Engineer: The target is a DUF1825 domain-containing protein, with this sequence: MSFFQSELVRGDIQEMIELQQFCFRSAMNFVLLNDERKLDYIDKLELLIEKQKLFHFRIKLSEDPEAKSVLESMKQGIVMLGATPDMTIEEMFDELLEKVVVMRQQLEAKG

The starting binder is a nanobody, numbered sequentially along its chain: DVQLVESGGGLVQPGGSLRLSCAASESILGYRSMAWYRQGPGEQRELVAVIVSETNTAYADSVKGRFTISRDNAKNMVYLLMSNLRPEDTAVYYCNRYDKGPWGQGTQVTVSS

In silico complex, binder last:
Amino acid sequence: MSFFQSELVRGDIQEMIELQQFCFRSAMNFVLLNDERKLDYIDKLELLIEKQKLFHFRIKLSEDPEAKSVLESMKQGIVMLGATPDMTIEEMFDELLEKVVVMRQQLEAKG
Amino acid sequence: DVQLVESGGGLVQPGGSLRLSCAASESILGYRSMAWYRQGPGEQRELVAVIVSETNTAYADSVKGRFTISRDNAKNMVYLLMSNLRPEDTAVYYCNRYDKGPWGQGTQVTVSS
């Protein structure tokens, strides 16, 4: 059975696509966002990374060869969110979540 | 660097239960994935369970409904509660953040009738 034929998998993919589009647009305009919009972006970026991590591990657990072909394209998308190239995807997730923590702390310290 | 030490294995009859523990040396588990792997005799190490965040988990099909991964970030602990154990669950169990070294010595689980 194909990993991608599950209703749960298809729903997760759609949610991630929508979050990724939002985060990409917000990242391109980040300097122009007011503090409220910056916080909204940070919250959604964190949610996106968490969903990508879970999806990534579900792919690894599936043992479906078709599912594993997606992993390289996931790495590329994560690099577009600001991760350093030439890391494993697991390291990229950790790096991005650390950046989220720093961004949130910096924004809150402005108060 | 995080050092991980596995414990809690043992000999158990089919249908039995065990709780494995993984002690971590650092308190940075809040945003990191932690996982349990196992390696049976003559087999490759395989991913069994992962905890991605405080509540988000995933499991191999062979253990769904029987195994539960959890974490206690205050104690720097990750757990694997294994229920309804089967002979095919016999393996050395390892915890790790990634599917690469360094690996600990693991903890042996033997399910024998």

Where does it sit?

Analyst: On a largely helical surface. Binder Ser33, Leu47, Val50, Val52 and Asn56 cover target Lys53, Leu54, Phe57 and Leu61. Binder Tyr31, Arg32, Tyr98 and Lys100 reach target Leu97 and the acidic Glu90, Glu91, Asp94 and Glu98. All structures and binding outcomes here are computed, not measured. Each variant is compared with the template, the best design so far.

Engineer: What does p.Gly30Asn + p.Tyr31Phe + p.Ser33Thr do in CDR1?

Analyst: It is predicted to be harmless, and the template stays. Binder position 30 has no lasting contact either way. Phe31 keeps the backbone hydrogen bond to target Lys53 and the packing on Leu97, adding Glu98. Thr33 still meets target Phe57 and gains a hydrogen bond to Lys53. These additions bring no net benefit.

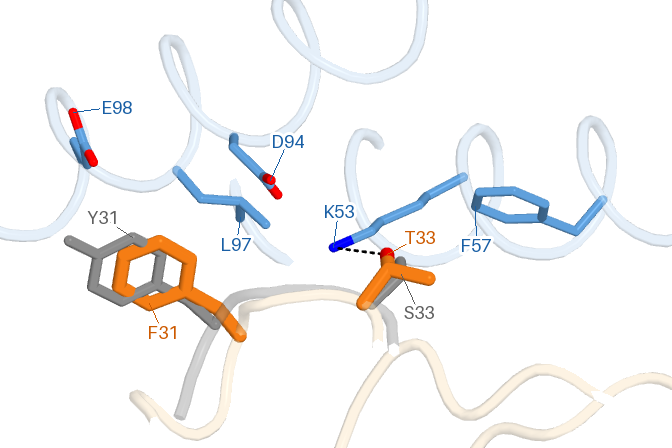
Binder p.Tyr31Phe + p.Ser33Thr near target Lys53, Phe57 and Leu97, with old side chains gray, new ones orange and target residues blue. Here and below, any dashes link polar atoms that lie close in one sampled model; some don't hold up in repeat predictions, and the text doesn't count them.

Engineer: And p.Asn56Leu in CDR2?

Analyst: This is predicted to strengthen binding, and it becomes the template. Asn56 lies against target Leu54; leucine keeps that contact and reaches Glu50, as binder Val52 now does too. A nonpolar side chain probably suits the target's leucine better than an amide that needs hydrogen-bond partners.

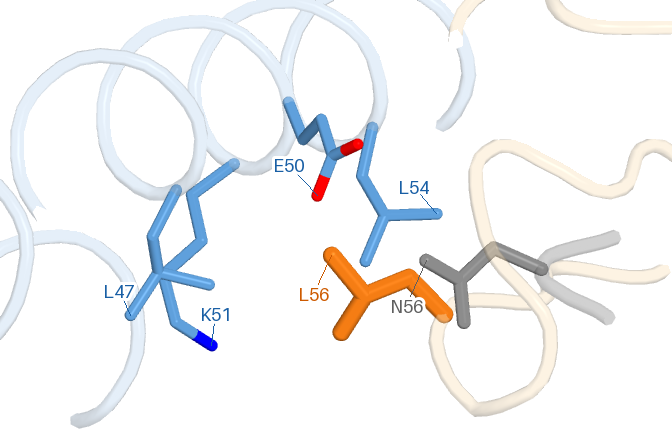
Binder p.Asn56Leu beside target Glu50, Lys51 and Leu54.

Engineer: What about p.Val50Ile, also in CDR2?

Analyst: It ranks worse. Both side chains rest on target Phe57. Binder Thr57 gains a backbone hydrogen bond to target Arg58, but binder Tyr31 loses target Leu97 and Val101, and binder Ser33 loses Lys53. The extra carbon may shift the nanobody enough to loosen CDR1.

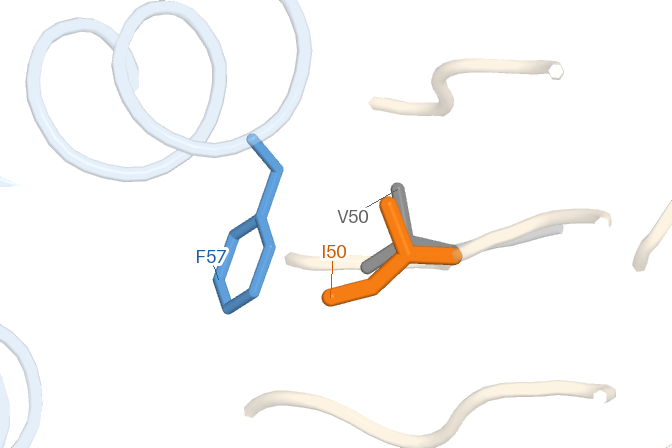
Binder p.Val50Ile beside target Phe57.

Engineer: How does p.Ser33Leu + p.Val50Trp + p.Val52Asn fare?

Analyst: The modelled interaction gets much weaker, with no reliable placement of the binder. All three original residues touch target Phe57, and Val52 also meets Glu50, Lys53 and Leu54. Crowding and added polarity are both plausible causes, but this variant cannot separate them.

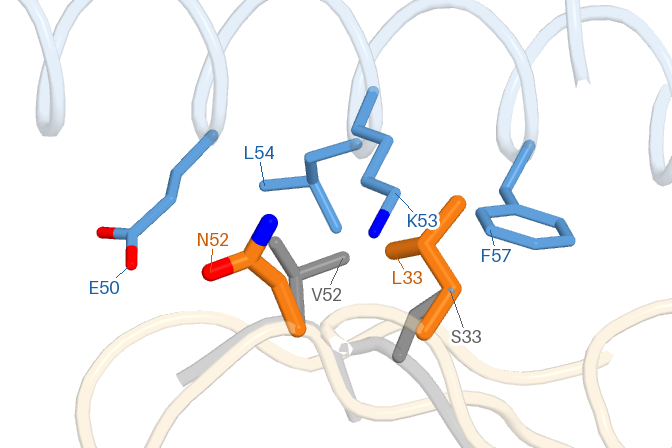
Binder p.Ser33Leu + p.Val52Asn, laid onto the template's pose, near target Lys53, Leu54 and Phe57.

Engineer: And p.Tyr31Ile + p.Arg32Ile + p.Thr57Ser?

Analyst: It ranks far worse, and its position on the target is uncertain. In the template, Tyr31 lies on target Leu97 and Val101, Arg32 forms salt bridges with Asp94 and Glu98, and Thr57 only grazes Leu54 and Arg58. Isoleucine supplies neither a ring nor a charge, though no single mutation can be blamed.

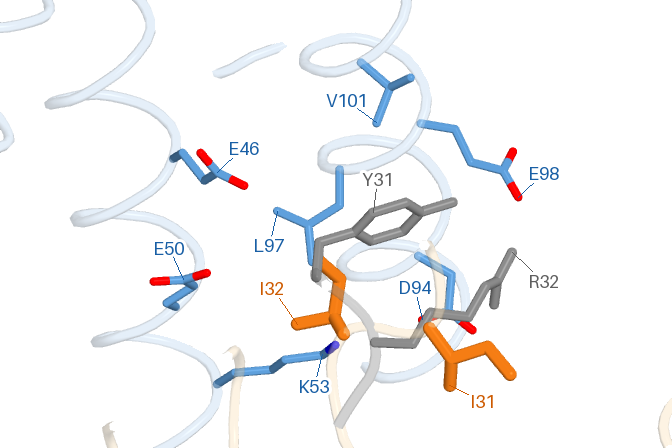
Binder p.Tyr31Ile + p.Arg32Ile, laid onto the template's pose, near target Asp94, Leu97 and Glu98.

Engineer: What happens with p.Val50Arg?

Analyst: It is predicted to be very harmful, leaving no dependable pose. A long, charged side chain replaces the compact valine on target Phe57. It is probably too large, and burying its charge would be costly.

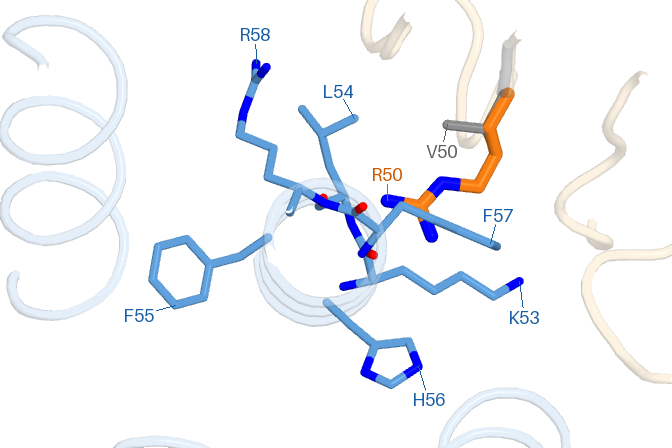
Binder p.Val50Arg, laid onto the template's pose, near target Leu54, Phe57 and Arg58.

Engineer: What about p.Ser53Gly + p.Leu56Gly + p.Ala58Thr in CDR2?

Analyst: The modelled interaction gets weaker. Binder position 53 loses its faint touch on target Glu50, and Gly56 merely brushes Leu54 where leucine covers both. Thr58 extends alanine's contact with target Arg58 to Leu54, Phe57 and Leu61. Losing the leucine may outweigh that, although the mutations are not isolated.

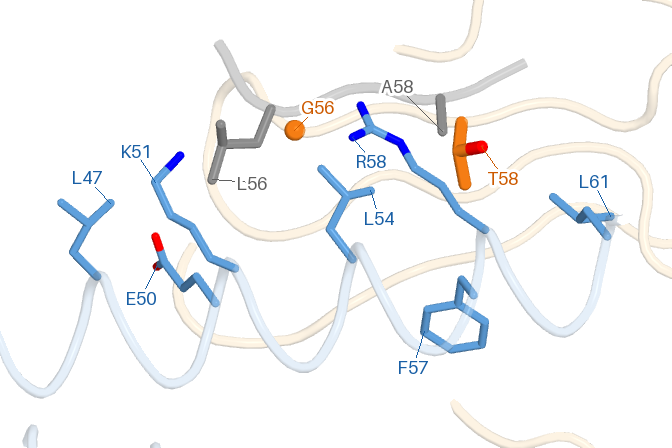
Binder p.Leu56Gly + p.Ala58Thr near target Glu50, Leu54, Phe57 and Arg58.

Engineer: And p.Ala58Asn alone?

Analyst: It is predicted to weaken binding sharply, and no convincing complex emerges. Binder Ala58 sits against target Arg58, near Leu54 and Leu61. A larger, polar amide may fit poorly in those partly greasy surroundings.

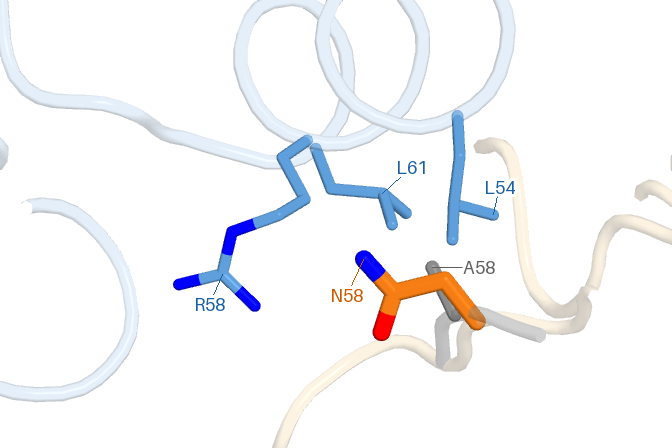
Binder p.Ala58Asn near target Leu54, Arg58 and Leu61.

Engineer: How about p.Tyr31Asn?

Analyst: That ranks worse. Tyrosine packs on target Leu97 and Val101, and its backbone hydrogen-bonds to Lys53. Asparagine only skims Glu46, Lys53 and Leu97. Since phenylalanine is tolerated in a combination, the ring seems more useful here than the hydroxyl.

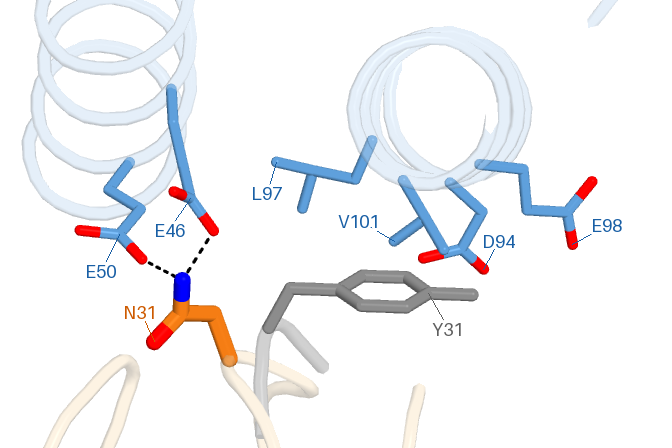
Binder p.Tyr31Asn near target Glu46, Leu97 and Val101.

Engineer: What does p.Val52Asn do by itself?

Analyst: Predicted binding falls steeply, with no trustworthy pose. Binder Val52 nestles among target Glu50, Lys53, Leu54 and Phe57. Asparagine is similar in size, so polarity or shape is the likely problem. This mutation alone could account for the result of the earlier triple containing it.

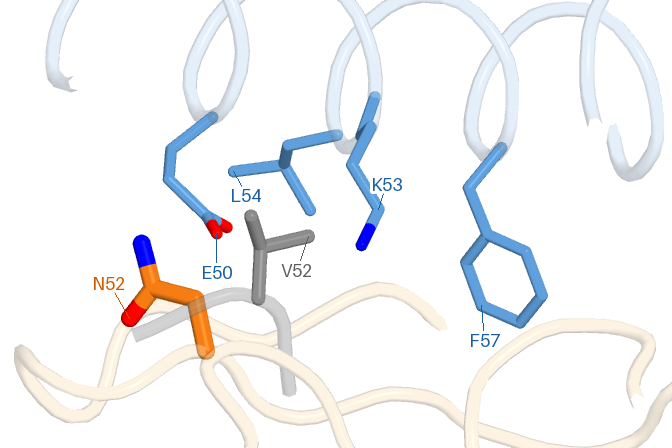
Binder p.Val52Asn among target Glu50, Lys53, Leu54 and Phe57.

Engineer: And p.Tyr31Asn + p.Leu56Ala + p.Ala58Trp?

Analyst: It ranks far worse and cannot be placed reliably. It removes the ring on target Leu97, trims the side chain on Leu54 and adds bulk beside Arg58. The drop exceeds that of p.Tyr31Asn alone, so one or both CDR2 mutations probably contribute.

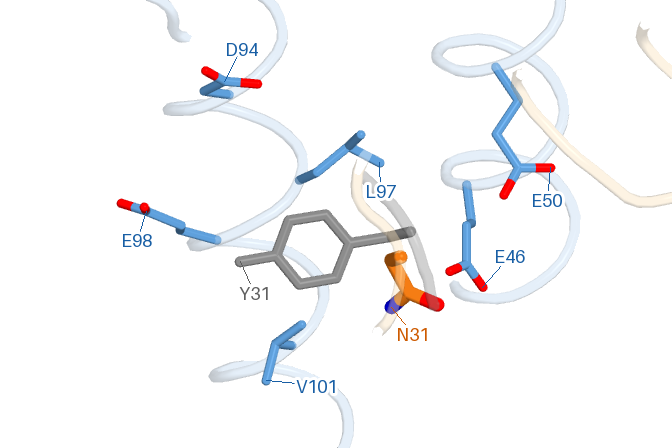
Binder p.Tyr31Asn, laid onto the template's pose, near target Leu97 and Val101.

Engineer: What about p.Ser33Gly?

Analyst: It is predicted to be harmful. Serine contacts target Lys53 and Phe57, whereas glycine hardly reaches Lys53. Binder Tyr31 loses target Leu97 and Val101, while binder Arg32 trades Glu98 for Glu46, Glu50 and Leu97. A small side chain at 33 may both fill space and steady the loop.

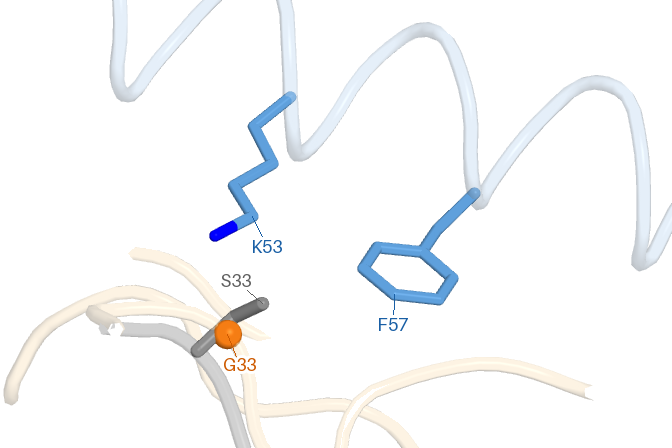
Binder p.Ser33Gly beside target Lys53 and Phe57.

Engineer: And p.Tyr98Lys in CDR3?

Analyst: The modelled interaction weakens. Lysine exchanges tyrosine's packing on target Phe57 and Glu90 for a salt bridge with Glu91. Binder Asp99 also pairs with target Lys60, while binder Ser33 loses Lys53. The contacts give no clear cause, but new salt bridges evidently do not guarantee a better rank.

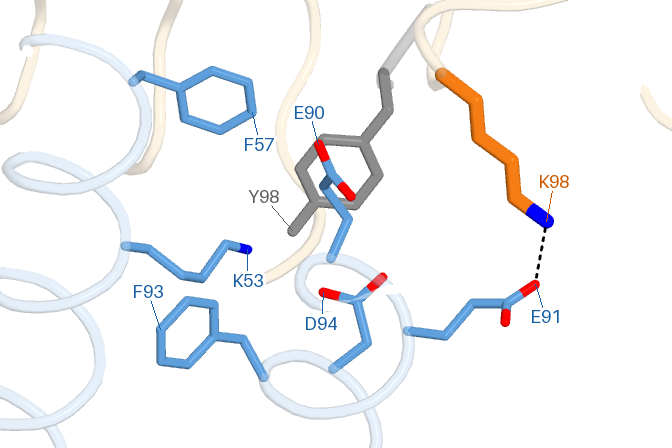
Binder p.Tyr98Lys near target Phe57, Glu90 and Glu91.

Engineer: How does p.Ser53Gly + p.Tyr59Trp + p.Tyr98Asp compare?

Analyst: It ranks better, and all three mutations enter the template. Binder positions 53 and 59 barely meet target Glu50 and Leu61, before or after. Asp98 gives up tyrosine's packing and sits near the like-charged target Asp94. Binder Arg32 moves from target Glu98 to Glu46, Glu50 and Leu97, and Tyr31 leaves Leu97 and Val101. The same rearrangement accompanies p.Ser33Gly, so the contacts do not explain this gain.

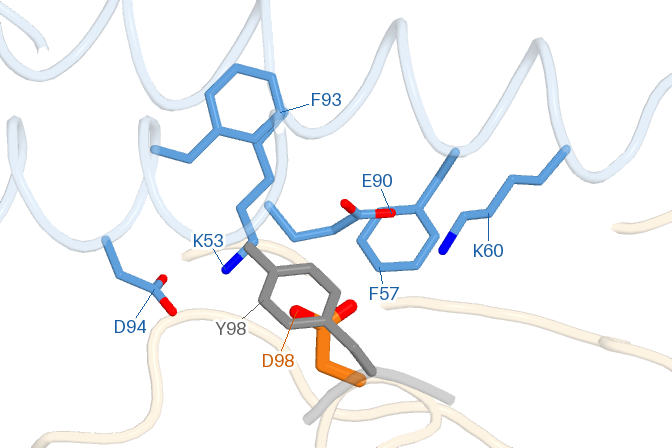
Binder p.Tyr98Asp near target Lys53, Phe57, Glu90 and Asp94.

Engineer: What about p.Arg32His + p.Leu56Met + p.Asp98Glu?

Analyst: Predicted binding is about the same, so the template stands. His32 replaces salt bridges to target Glu46 and Glu50 with packing and a hydrogen bond, respectively. Met56 keeps leucine's contacts and adds target Leu47. Glu98 forms a salt bridge with target Lys53 and touches Phe57, but remains near Asp94. Gains and losses may cancel.

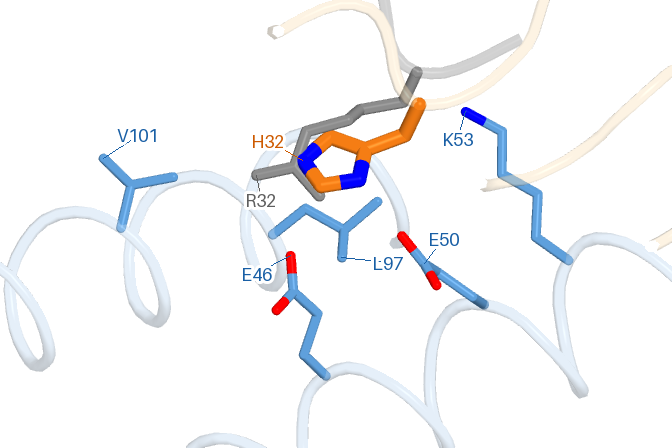
Binder p.Arg32His near target Glu46, Glu50 and Leu97.

Engineer: And p.Leu29Lys + p.Arg32Asn + p.Ser33Thr?

Analyst: The modelled interaction gets stronger, making this the template. Binder position 29 makes no stable contact either way. Asn32 drops arginine's salt bridges but hydrogen-bonds to target Glu50 and Lys53, still touching Leu97. An amide can donate and accept, which may suit these oppositely charged neighbors. Thr33 keeps serine's hydrogen bond to Lys53 and contact with Phe57. Elsewhere, binder Trp59 reaches target Leu8, and binder Thr57 gains a backbone bond to Arg58. The credit belongs to the set.

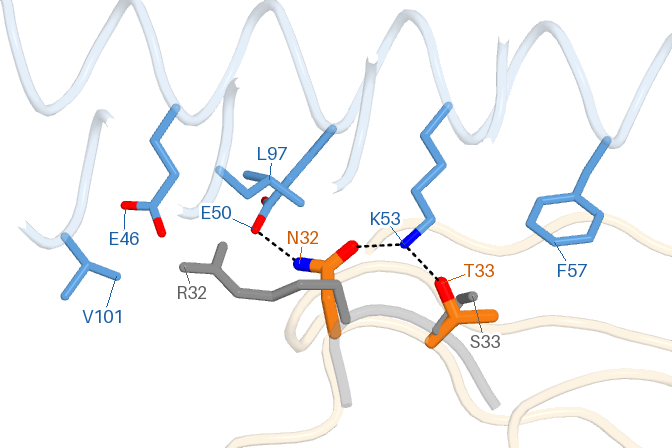
Binder p.Arg32Asn + p.Ser33Thr near target Glu50, Lys53, Phe57 and Leu97.

Engineer: What does p.Val52Leu + p.Gly53Glu + p.Thr57Asp do?

Analyst: It is predicted to weaken binding greatly. Leu52 keeps three of valine's partners but loses target Glu50, Glu53 brings a negative charge near that same glutamate, and Asp57 loses the backbone bond to target Arg58. Binder Asn32 also loses Glu50 and Leu97. Repulsion and altered packing could both contribute.

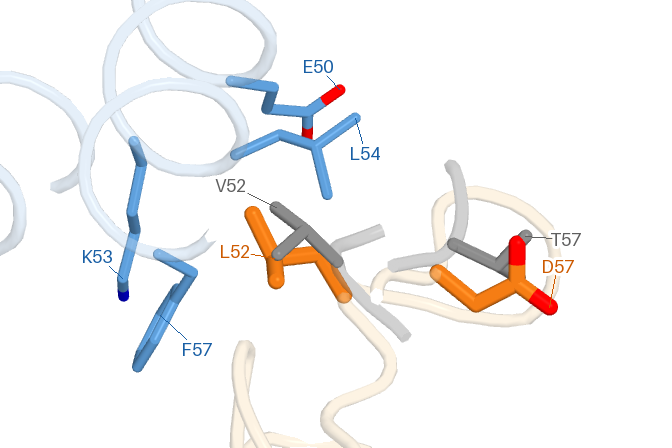
Binder p.Val52Leu + p.Thr57Asp with target Glu50, Lys53, Leu54 and Phe57.

Engineer: How about p.Asn32Arg + p.Val52Ala + p.Trp59Ile?

Analyst: It ranks much worse, without a credible pose. It removes the amide linking target Glu50 and Lys53, shrinks the side chain on Leu54 and Phe57, and replaces the ring on Leu8. Earlier templates accommodate Arg32, which points tentatively to the other two mutations.

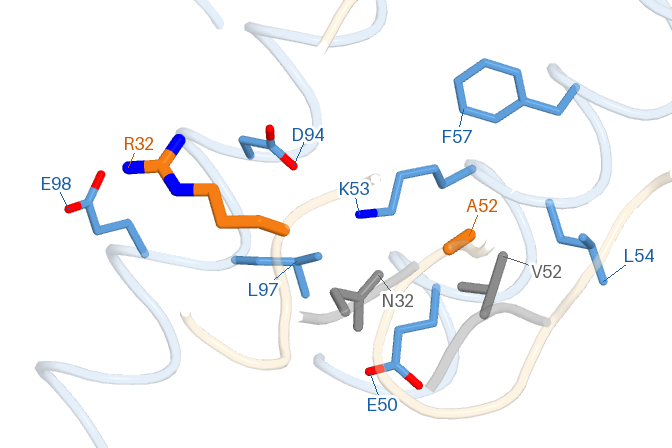
Binder p.Asn32Arg + p.Val52Ala, laid onto the template's pose, near target Glu50, Lys53, Leu54 and Phe57.

Engineer: And p.Val50Tyr?

Analyst: It is predicted to be severely harmful, and the binder has no well-defined position. Tyrosine could in principle stack on target Phe57, where valine sits, but every larger residue tried here ranks worse, suggesting too little room.

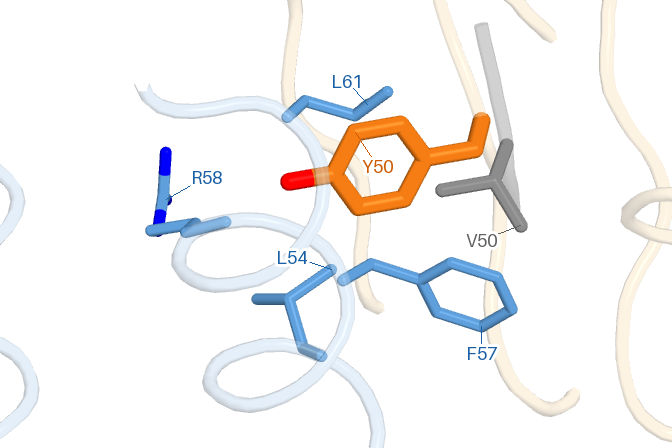
Binder p.Val50Tyr near target Leu54, Phe57, Arg58 and Leu61.

Engineer: Which design is best overall?

Analyst: The one carrying p.Leu29Lys + p.Arg32Asn + p.Ser33Thr + p.Ser53Gly + p.Asn56Leu + p.Tyr59Trp + p.Tyr98Asp. It ranks far better than the start, with a confidently predicted interface. Its sequence is: DVQLVESGGGLVQPGGSLRLSCAASESIKGYNTMAWYRQGPGEQRELVAVIVGETLTAWADSVKGRFTISRDNAKNMVYLLMSNLRPEDTAVYYCNRDDKGPWGQGTQVTVSS

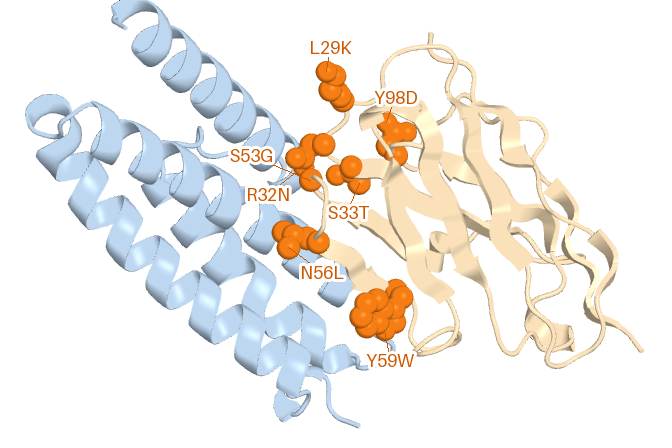
The whole final complex, with the target pale blue, the binder pale orange and side chains that differ from the start as orange spheres.

Engineer: So what does this target want from a binder?

Analyst: The predictions favor close, nonpolar packing over target Leu54, Phe57 and Leu61. That means compact valines at binder positions 50 and 52 and alanine at 58, supported by framework Leu47. At 56 they favor a longer hydrophobic side chain, and leucine there is the only gain traced to a single mutation.

Around this core, they favor neutral hydrogen-bonding side chains, binder Asn32 and Thr33, facing target Glu50 and Lys53. Binder Trp59 on target Leu8 and the backbone of binder Thr57 on Arg58 complete the edge, though the evidence for these comes from combinations. A ring at binder position 31 appears useful in an earlier template but is not among the final contacts.

They argue against anything larger than valine at binder position 50, asparagine at 31, 52 or 58, glycine at 33, lysine at 98 and, less certainly, an acid at 53. Overall, they favor a snug fit around target Leu54 and Phe57 over additional salt bridges.